# Editing a nanobody against UPF0248 protein DRZ77_00245

The starting design is a 123-residue nanobody that sets all three complementarity-determining loops (CDRs) against its target, UPF0248 protein DRZ77_00245 from a Candidatus Woesearchaeota archaeon. All structures and binding effects described here are computed, not measured.

Target sequence: MRLVDLLNKIRWDEHENEEDYEVWIYDRIAKKEKKIAFKMIANIGKSFIELIDSTEIPLHRIRKIVKRGEVVWEKRR

Starting design: QVQLVESGGGLVQAGGSLRLSCTASGRDIRLMIVAWFRQAPGKERDRVSAIIAISGATWYHDSVKGRFTISRDNAKNTVYLQMNSLKPEDTAVYYCAARDLGSGDPGTGYQYWGQGTQVTVSS

Predicted complex (target, then binder):
């Protein structure tokens, strides 16, 4: 499943609970992964997600999606 | 044809409380981000608080954090702003605004705006 399809499934599929999900991004400056609760995502675009505080995160910086502590999607290298 | 109607503004003494309401028509608020903005005379319009109505996630500007609470009632298609411990610097016209969730890239911000409601906090 493509990343954008998974993100939209989490948001809109009635059988999903957004509270189960975290989005992990790589912060190149800090050289570490950073987690974001899925519920904070305001918009899922073609190239970016936007958070409720107006922060925009390019989709290519997303490293993995975690559901209740388990990785359910991971960026391939 | 999304319409937003604010109510609940008025005059209040410092330290007092007001509750603003924003009722949407023409679209389910679960499809939107709803925010309160305020504009004081001679100042830019600033975002005070926001809610993603489907998830319940909230955001607050630092100047109101701990004093203001945004909430929603999805069944009534309504968003509220509870304003406690009001200060004279909270005096402004308060606007309800909304934008769509799930559209493509975010674009230009909030597309739908109410008419505004005056909040005046006297010392």
């Amino acid at each position: 499943m493509r990343l954008v399809d998974l993100l939209n499934k989490i948001r809109w599929d009635e059988h999903e609970n957004e509270e189960d999900y975290e989005v992990w991004i790589y912060d190149r400056i800090a050289k570490k992964e950073k987690k974001i609760a899925f519920k904070m995502i305001a918009n899922i675009g073609k190239s970016f997600i936007e958070l409720i505080d107006s922060t925009e995160i390019p989709l290519h910086r997303i490293r993995k999606i975690v559901k209740r502590g388990e990785v359910v999607w991971e960026k391939r290298r | 044809q999304v319409q937003l109607v604010e109510s609940g503004g008025g005059l209040v003494q410092a330290g007092g409380s007001l509750r603003l309401s924003c009722t949407a028509s023409g679209r389910d608020i679960r499809l939107m981000i709803v925010a309160w903005f305020r504009q004081a005379p001679g100042k830019e319009r600033d975002r005070v608080s926001a809610i993603i109505a489907i998830s319940g996630a909230t955001w607050y500007h630092d100047s109101v954090k701990g004093r203001f609470t945004i909430s929603r009632d999805n069944a009534k298609n309504t968003v509220y702003l509870q304003m406690n411990s009001l200060k004279p610097e909270d005096t402004a016209v308060y606007y309800c605004a909304a934008r769509d969730l799930g559209s493509g890239d975010p674009g230009t911000g909030y597309q739908y705006w109410g008419q505004g409601t005056q909040v005046t906090v006297s010392s």

Numbering is sequential along each chain, not an antibody scheme, and residues belong to the binder unless assigned to the target.

In CDR1, Leu31 rests on target Trp12 and Ile33 on target Ala42. In CDR2, Ala50, Ile52 and Trp59 gather around the target's own Ile52, while Ser55 and Ala57 meet target Lys39. In CDR3, Arg99 forms a salt bridge with target Glu50, and Leu101 spans target Trp12 and Ala42. Framework Arg47 hydrogen-bonds to target Ser54 and the backbone of target Ile52.

Each variant is built on and compared with the incumbent, the best design so far. Edits arrive together, so their individual effects can only be inferred.

## p.Ile52Leu, p.Ser55Val and p.Leu101Asp

Carrying these edits, the predicted complex appears far less stable than the starting one, which remains the incumbent. No reliable pose emerges. Ile52 originally lies against target Ala42 and Ile52, where leucine's different branching may fit poorly, and aspartate puts a charge into Leu101's nonpolar site.

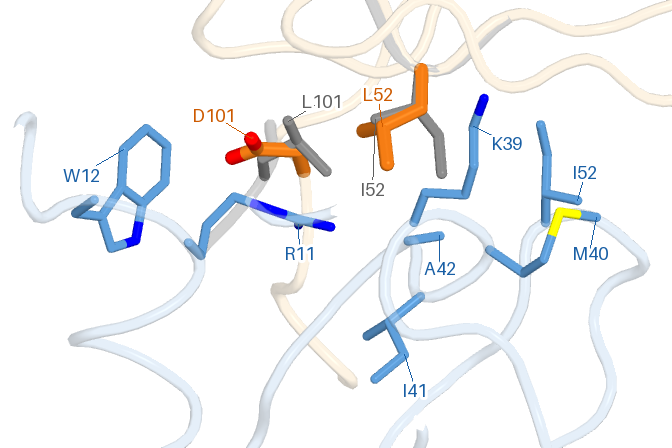
p.Ile52Leu and p.Leu101Asp near target Trp12, Ala42 and Ile52, with old side chains gray, new ones orange and target residues blue. In every panel, a dashed line is a polar contact in that particular model; a bond that most other predictions lack is treated as absent in the text.

## p.Ile54Thr, p.Arg99Val and p.Asp105Glu

Consider these substitutions. Relative to the incumbent, predicted affinity is sharply lowered, and they are dropped. The variant's placement is uncertain, but valine cannot keep the salt bridge to target Glu50. Lengthening Asp105 may also disturb its hydrogen bond to the backbone of target Lys46.

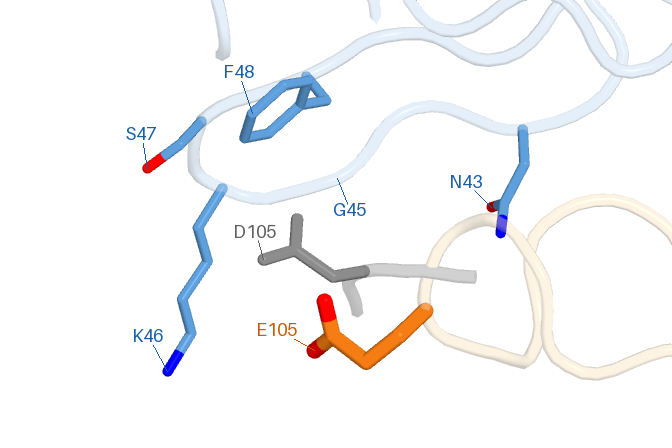
p.Asp105Glu beside target Asn43, Gly45 and Lys46.

## p.Ile33Leu, p.Gly102Lys and p.Pro106Tyr

These edits are predicted to leave the nanobody binding more tightly, and the variant becomes the incumbent. Residue 33 shifts from target Ala42 to target Ile52. Lys102 lies against target Trp12, which glycine only grazed, plausibly covering the ring with its long aliphatic stem. Tyr106 gives up proline's contact with target Glu50 and has no consistent partner in this model.

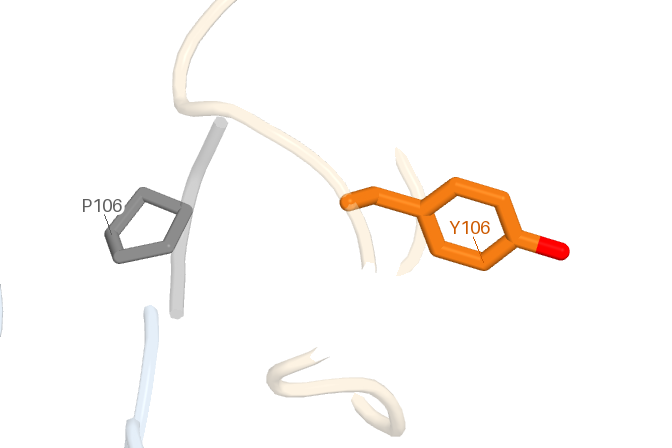
The p.Pro106Tyr edit, with no target residue close enough to draw.

## p.Ala57Pro, p.Lys102Arg and p.Ser103Asn

In the model, this variant engages the target far less strongly than the incumbent and is discarded. Pro57 still meets target Lys39 and Met40, and Arg102 keeps target Trp12. Elsewhere, however, Leu33 and Ala50 leave target Ile52, and binder Ile52 leaves target Met40. Proline's constrained backbone may distort CDR2.

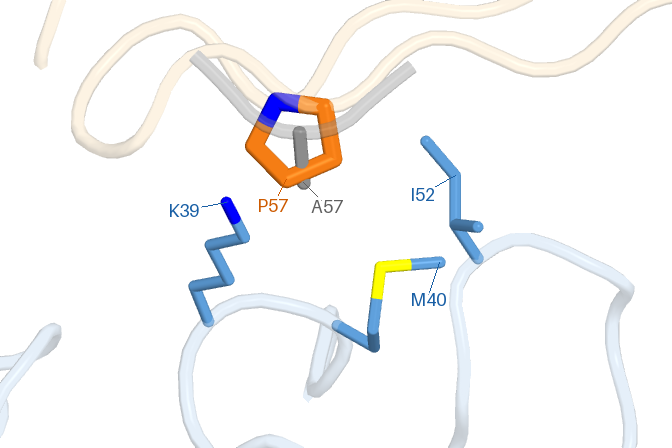
p.Ala57Pro beside target Lys39, Met40 and Ile52.

## p.Ala57Tyr, p.Trp59Tyr and p.Leu101Glu

With these edits, the modelled complex appears much less stable, so the incumbent stays. Without a dependable pose, only the old contacts offer clues. Tyrosine may crowd position 57 yet cover target Ile52 and Asp53 less fully than Trp59, while glutamate brings charge to Leu101's hydrophobic site.

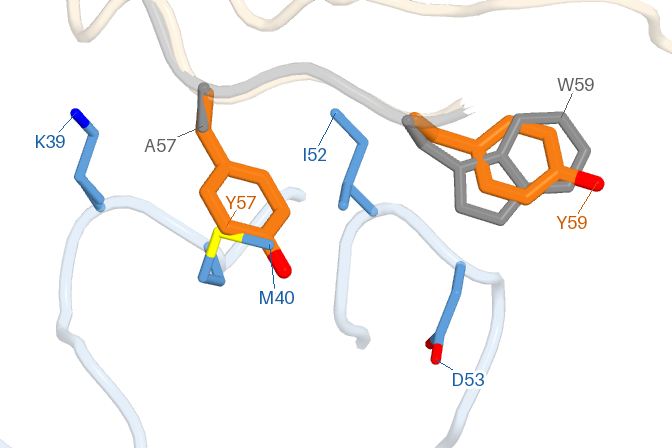
p.Ala57Tyr and p.Trp59Tyr with target Lys39, Met40, Ile52 and Asp53.

## p.Ile52Asp, p.Ala57Tyr and p.Arg99Tyr

Take this combination. Computed affinity falls far below the incumbent's, and the variant, which cannot be placed with confidence, is set aside. Ile52 had nestled against target Met40, Ala42 and Ile52, where burying aspartate is probably costly. Tyr99 also lacks the charge that pairs with target Glu50.

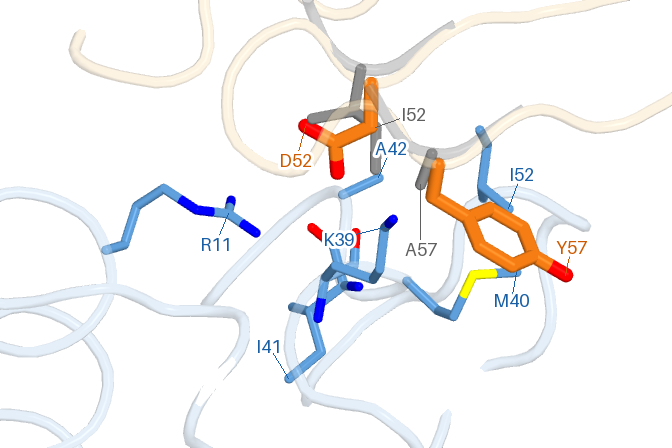
p.Ile52Asp and p.Ala57Tyr near target Lys39, Met40, Ala42 and Ile52.

## p.Leu33Gly, p.Ile51Thr and p.Thr108Ser

These edits are expected to leave the nanobody binding far less tightly and are not kept. No clear binding mode results. Ile51 and Thr108 only skim the target, whereas glycine removes Leu33's contact with target Ile52. Losing hydrophobic bulk might also loosen the loops themselves.

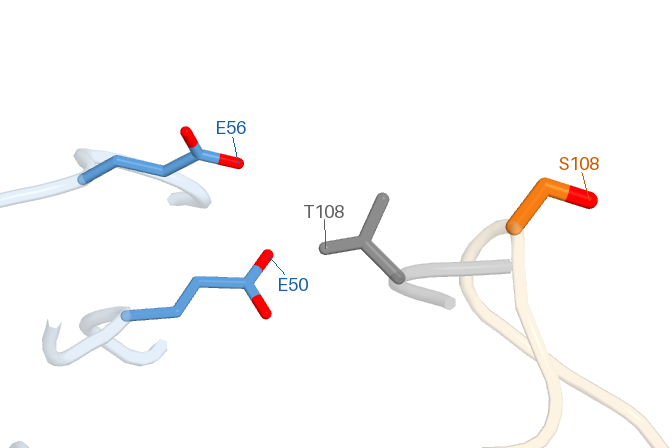
p.Thr108Ser near target Glu50 and Glu56.

## p.Leu31Met, p.Ser55Gln and p.Trp59Leu

This variant is predicted to engage the target much less strongly than the incumbent, which stands. Its pose is unresolved. Leucine offers target Ile52 and Asp53 less surface than tryptophan does, and glutamine may overreach serine's hydrogen bond to the backbone of target Lys39.

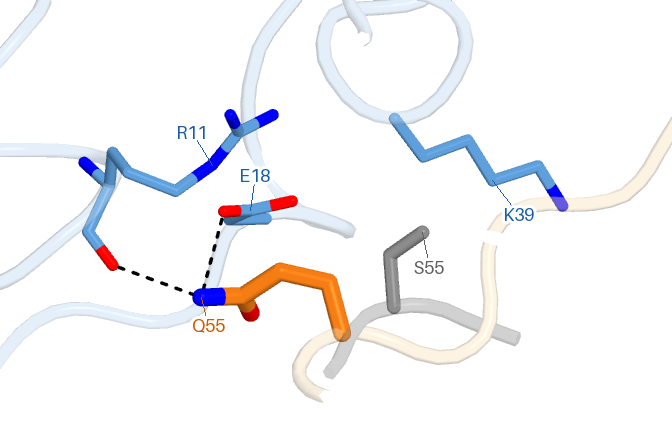
p.Ser55Gln among target Arg11, Glu18 and Lys39.

## p.Leu33Ala, p.Lys102Gly and p.Tyr106Ser

Carrying these edits, the computed complex appears far less stable, and the incumbent is retained. Ala33 no longer reaches target Ile52, and Gly102 trades packing against target Trp12 for a backbone hydrogen bond to target Asn43. Ile52 also parts from target Met40, and Ile54 from target Arg11. Asp105 settles against target Gly45 and Phe48, apparently without compensating.

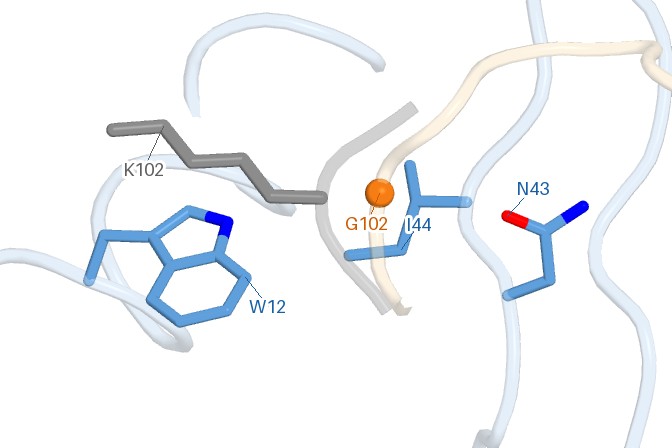
p.Lys102Gly beside target Trp12, Asn43 and Ile44.

## p.Leu31Phe, p.Ser55Asp and p.Ser103Asn

Consider this set. Predicted affinity is greatly lowered, leaving the incumbent in place. No trustworthy pose shows why, though aspartate at 55 could repel nearby target Glu18, and phenylalanine might fit target Trp12 less comfortably than Leu31.

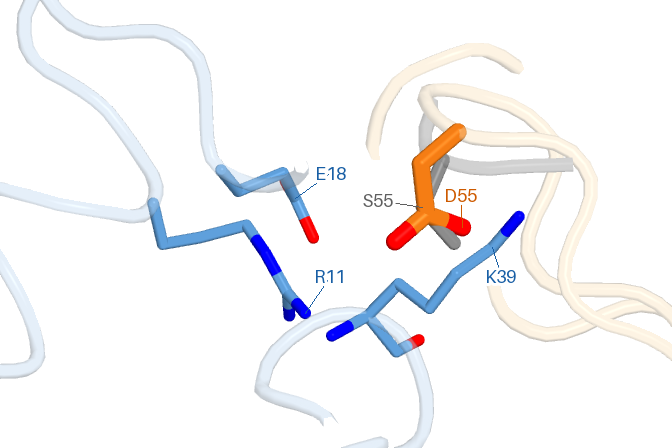
p.Ser55Asp near target Arg11, Glu18 and Lys39.

## p.Ala50Thr, p.Thr58Leu and p.Leu101Val

By prediction, these edits leave the nanobody binding much less tightly, and none is kept. Positions 50 and 58 retain their contacts, but the shorter Val101 only brushes target Trp12 and Ala42. Lys102 loses target Trp12, Ile52 loses target Met40, and Leu33 slides from target Ile52 to target Ala42. New CDR3 hydrogen bonds to target Asn8 and Ile44 seem a poor exchange.

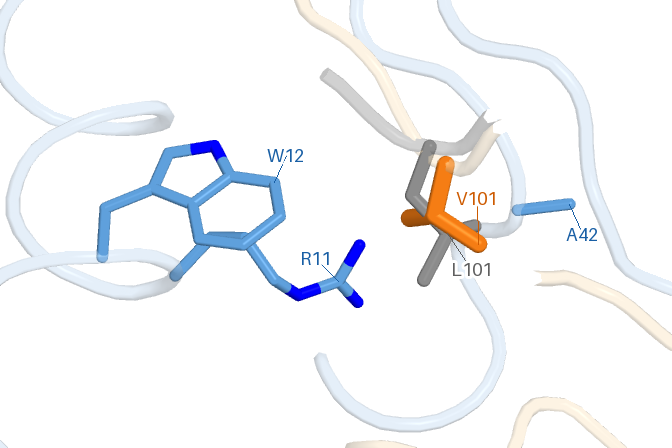
p.Leu101Val with target Arg11, Trp12 and Ala42.

## p.Leu31Asn, p.Ala53Val and p.Ser103Ala

As modelled, this variant engages the target more strongly than the incumbent and replaces it. Asn31 rests on target Trp12 as leucine did, while Val53 and Ala103 have no lasting target contact. Leu101 gains target Asn43, but Leu33 loses target Ile52. The contacts do not clearly explain the improvement.

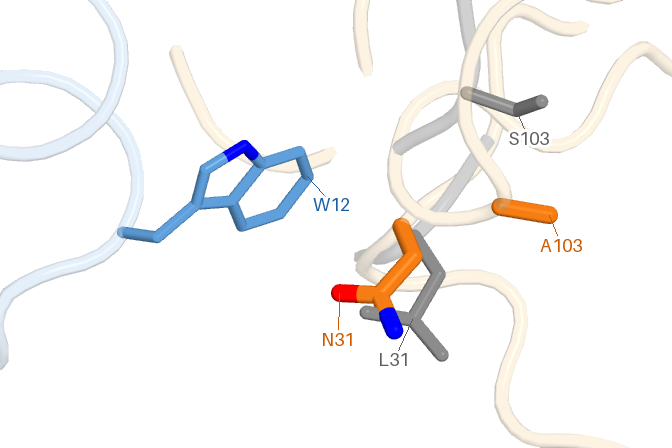
p.Leu31Asn and p.Ser103Ala with target Trp12.

## p.Asn31Phe, p.Lys102Leu and p.Gly107Asn

With these edits, the predicted complex appears far less stable, so the incumbent holds. Phe31 and Leu102 both keep target Trp12, and Asn107 loses only glycine's glancing contact with target Asn43 and Glu50. The cause is not evident, although CDR3 may need glycine's flexibility.

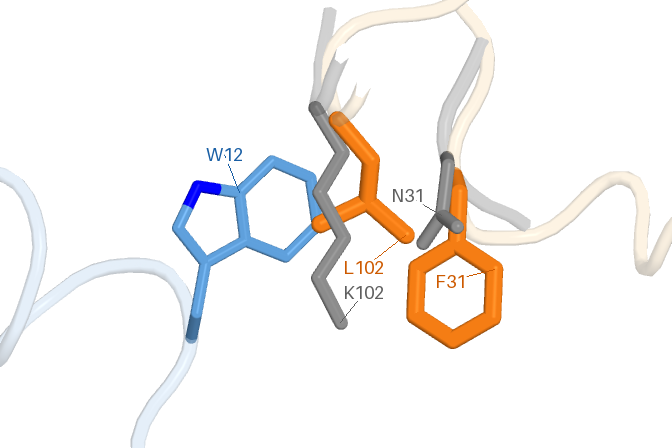
p.Asn31Phe and p.Lys102Leu around target Trp12.

## p.Asn31Asp, p.Ala57Gly and p.Thr108Arg

Take these substitutions. Computed affinity is neither appreciably raised nor lowered, and the incumbent stays. Asp31 keeps target Trp12, while Gly57 largely relinquishes target Lys39 and Met40. Arg108 forms a salt bridge with target Glu56, which threonine scarcely reached; Leu33 regains target Ile52, and binder Ile52 adds target Ile41. Gains and losses may cancel.

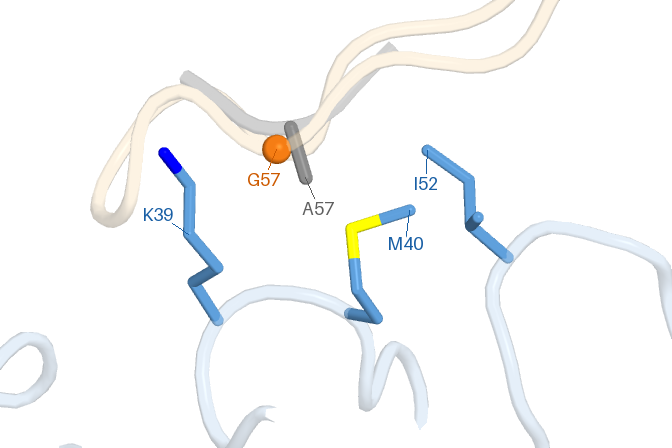
p.Ala57Gly beside target Lys39, Met40 and Ile52.

## p.Asn31Leu, p.Ser55Lys and p.Arg99Asp

These edits are expected to leave the nanobody binding far less tightly and are rejected. No convincing pose is found. Leucine served at 31 in earlier incumbents, so suspicion falls on Asp99, which reverses the charge facing target Glu50, and Lys55, which adds positive charge near target Arg11 and Lys39.

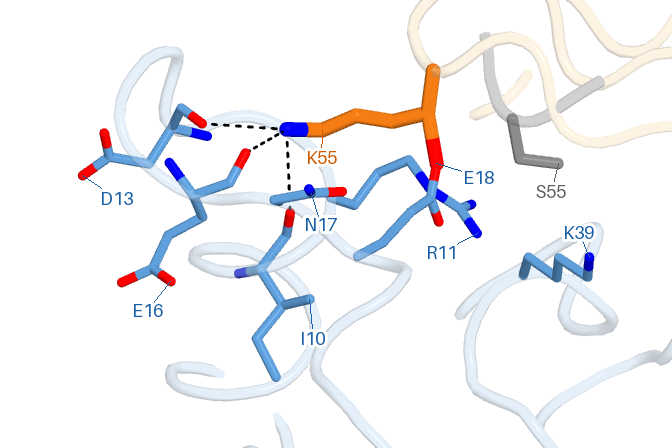
p.Ser55Lys among target Arg11, Glu18 and Lys39.

## p.Asp28Thr, p.Ser55Asn and p.Gly109Ala

This variant is predicted to engage the target more strongly and becomes the incumbent. Asn55 preserves serine's contacts with target Lys39 and adds packing and a hydrogen bond to target Glu18. Its neutral amide, both donor and acceptor, plausibly suits this mixed-charge site, though Thr28 and Ala109 could help without steadily touching the target. Leu33 regains target Ile52 as Ala50 loses it, and binder Ile52 and Ala57 release target Met40.

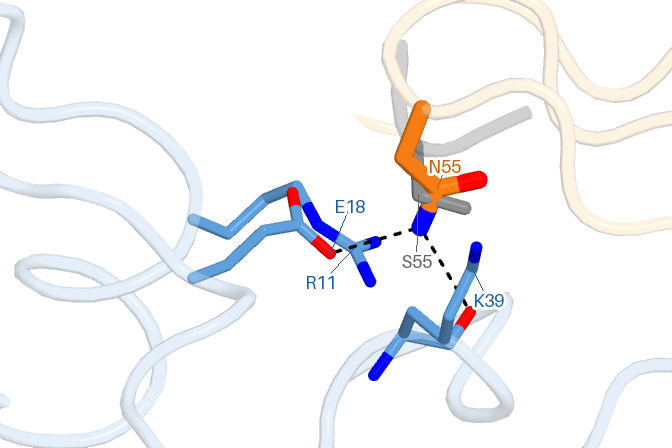
p.Ser55Asn among target Arg11, Glu18 and Lys39.

## p.Leu33Thr, p.Asn55Phe and p.Arg99Glu

Carrying these edits, the modelled complex appears much less stable, and the incumbent remains. The geometry is uncertain, but each edit threatens a contact. Threonine offers target Ile52 less nonpolar surface, phenylalanine cannot reproduce Asn55's hydrogen bonds, and Glu99 probably repels target Glu50.

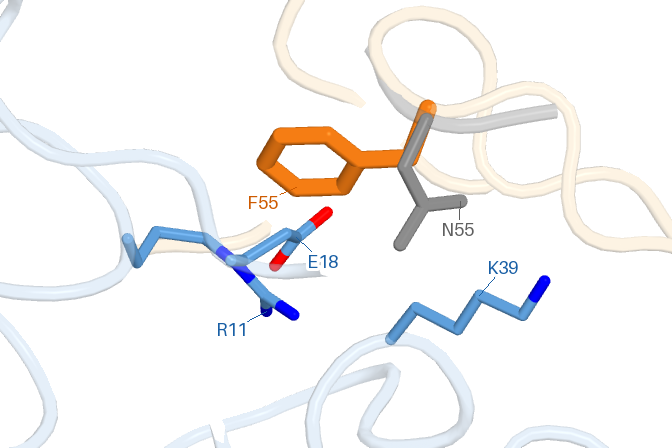
p.Asn55Phe near target Arg11, Glu18 and Lys39.

## p.Asn55Glu, p.Asp105Asn and p.Tyr106Asp

Consider this combination. Relative to the incumbent, predicted affinity is lowered, and the edits are dropped. In the incumbent, Tyr106 now hydrogen-bonds to target Lys46. Asp106 instead lies along target Gly45 through Phe48, hydrogen-bonding to that stretch, and Asn105 bonds to target Asn43 and Lys46. However, Glu55 places like charge beside target Glu18, positions 55 and 57 lose target Lys39, and Leu33 loses target Ile52. These costs seem to outweigh the CDR3 gains.

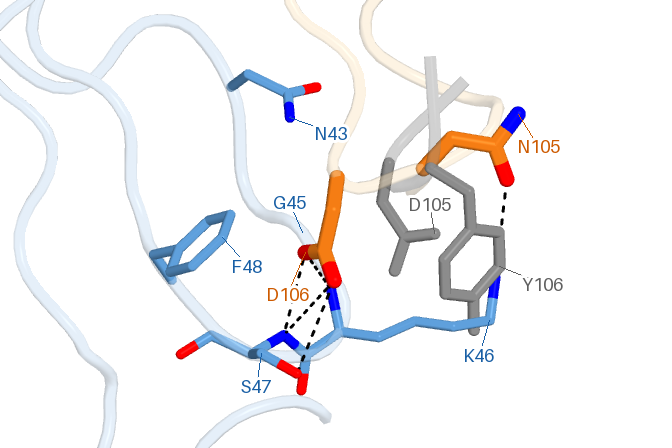
p.Tyr106Asp and p.Asp105Asn with target Asn43 and Gly45 through Phe48.

## p.Ala57Trp, p.Thr58Leu and p.Trp59Leu

By prediction, these edits leave the nanobody binding far less tightly, and the incumbent stands. No credible pose emerges. Tryptophan may overfill alanine's place against target Lys39, while Leu59 removes the broad ring covering target Ile52 and Asp53.

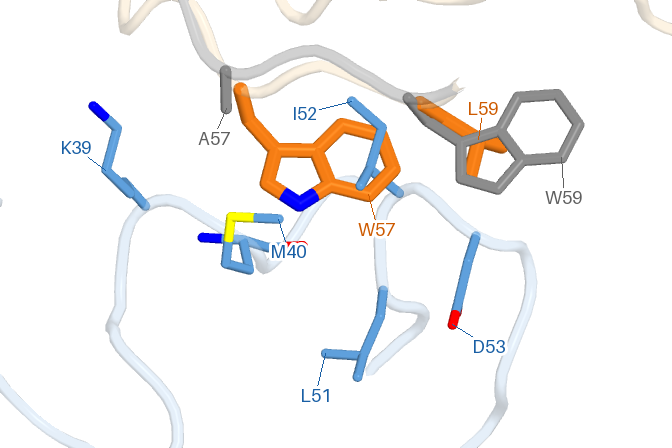
p.Ala57Trp and p.Trp59Leu near target Lys39, Met40, Ile52 and Asp53.

## The final design and what the target favors

The best design carries p.Asp28Thr, p.Leu31Asn, p.Ile33Leu, p.Ala53Val, p.Ser55Asn, p.Gly102Lys, p.Ser103Ala, p.Pro106Tyr and p.Gly109Ala. Its interface is confidently modelled, and its predicted binding is far better than the starting design's.

Final design: QVQLVESGGGLVQAGGSLRLSCTASGRTIRNMLVAWFRQAPGKERDRVSAIIVINGATWYHDSVKGRFTISRDNAKNTVYLQMNSLKPEDTAVYYCAARDLKAGDYGTAYQYWGQGTQVTVSS

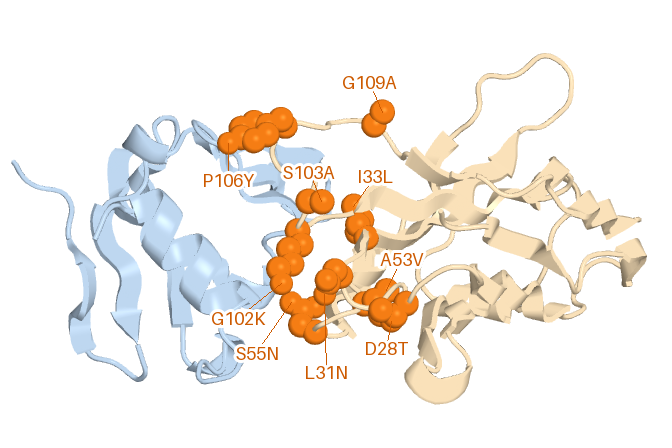
The whole final complex, with the target pale blue, the binder pale orange and side chains that differ from the start as orange spheres.

The predictions favor a hydrophobic center: Leu33, Ile52 and Trp59 around target Ile52, and Leu101 across target Trp12, Ala42 and Asn43. Asn31, Ile54 and Lys102 also cover target Trp12, so its outer partners need not all be hydrophobic.

Around that center, they favor matched polar groups: positive Arg99 opposite target Glu50, and a compact, neutral hydrogen-bonding residue at 55, preferably asparagine, between target Glu18 and Lys39. Arg47, never varied, and Tyr106 supply further hydrogen bonds. Position 57 appears to need a small side chain, alanine or glycine.

Although no edit is tested alone, the predictions argue against replacing Arg99, putting acids at 52 or 101, shrinking 33, 59 or 101, placing charge or bulk at 55, and placing proline or aromatic rings at 57. Extra CDR3 hydrogen bonds do not appear to repay lost packing at the center.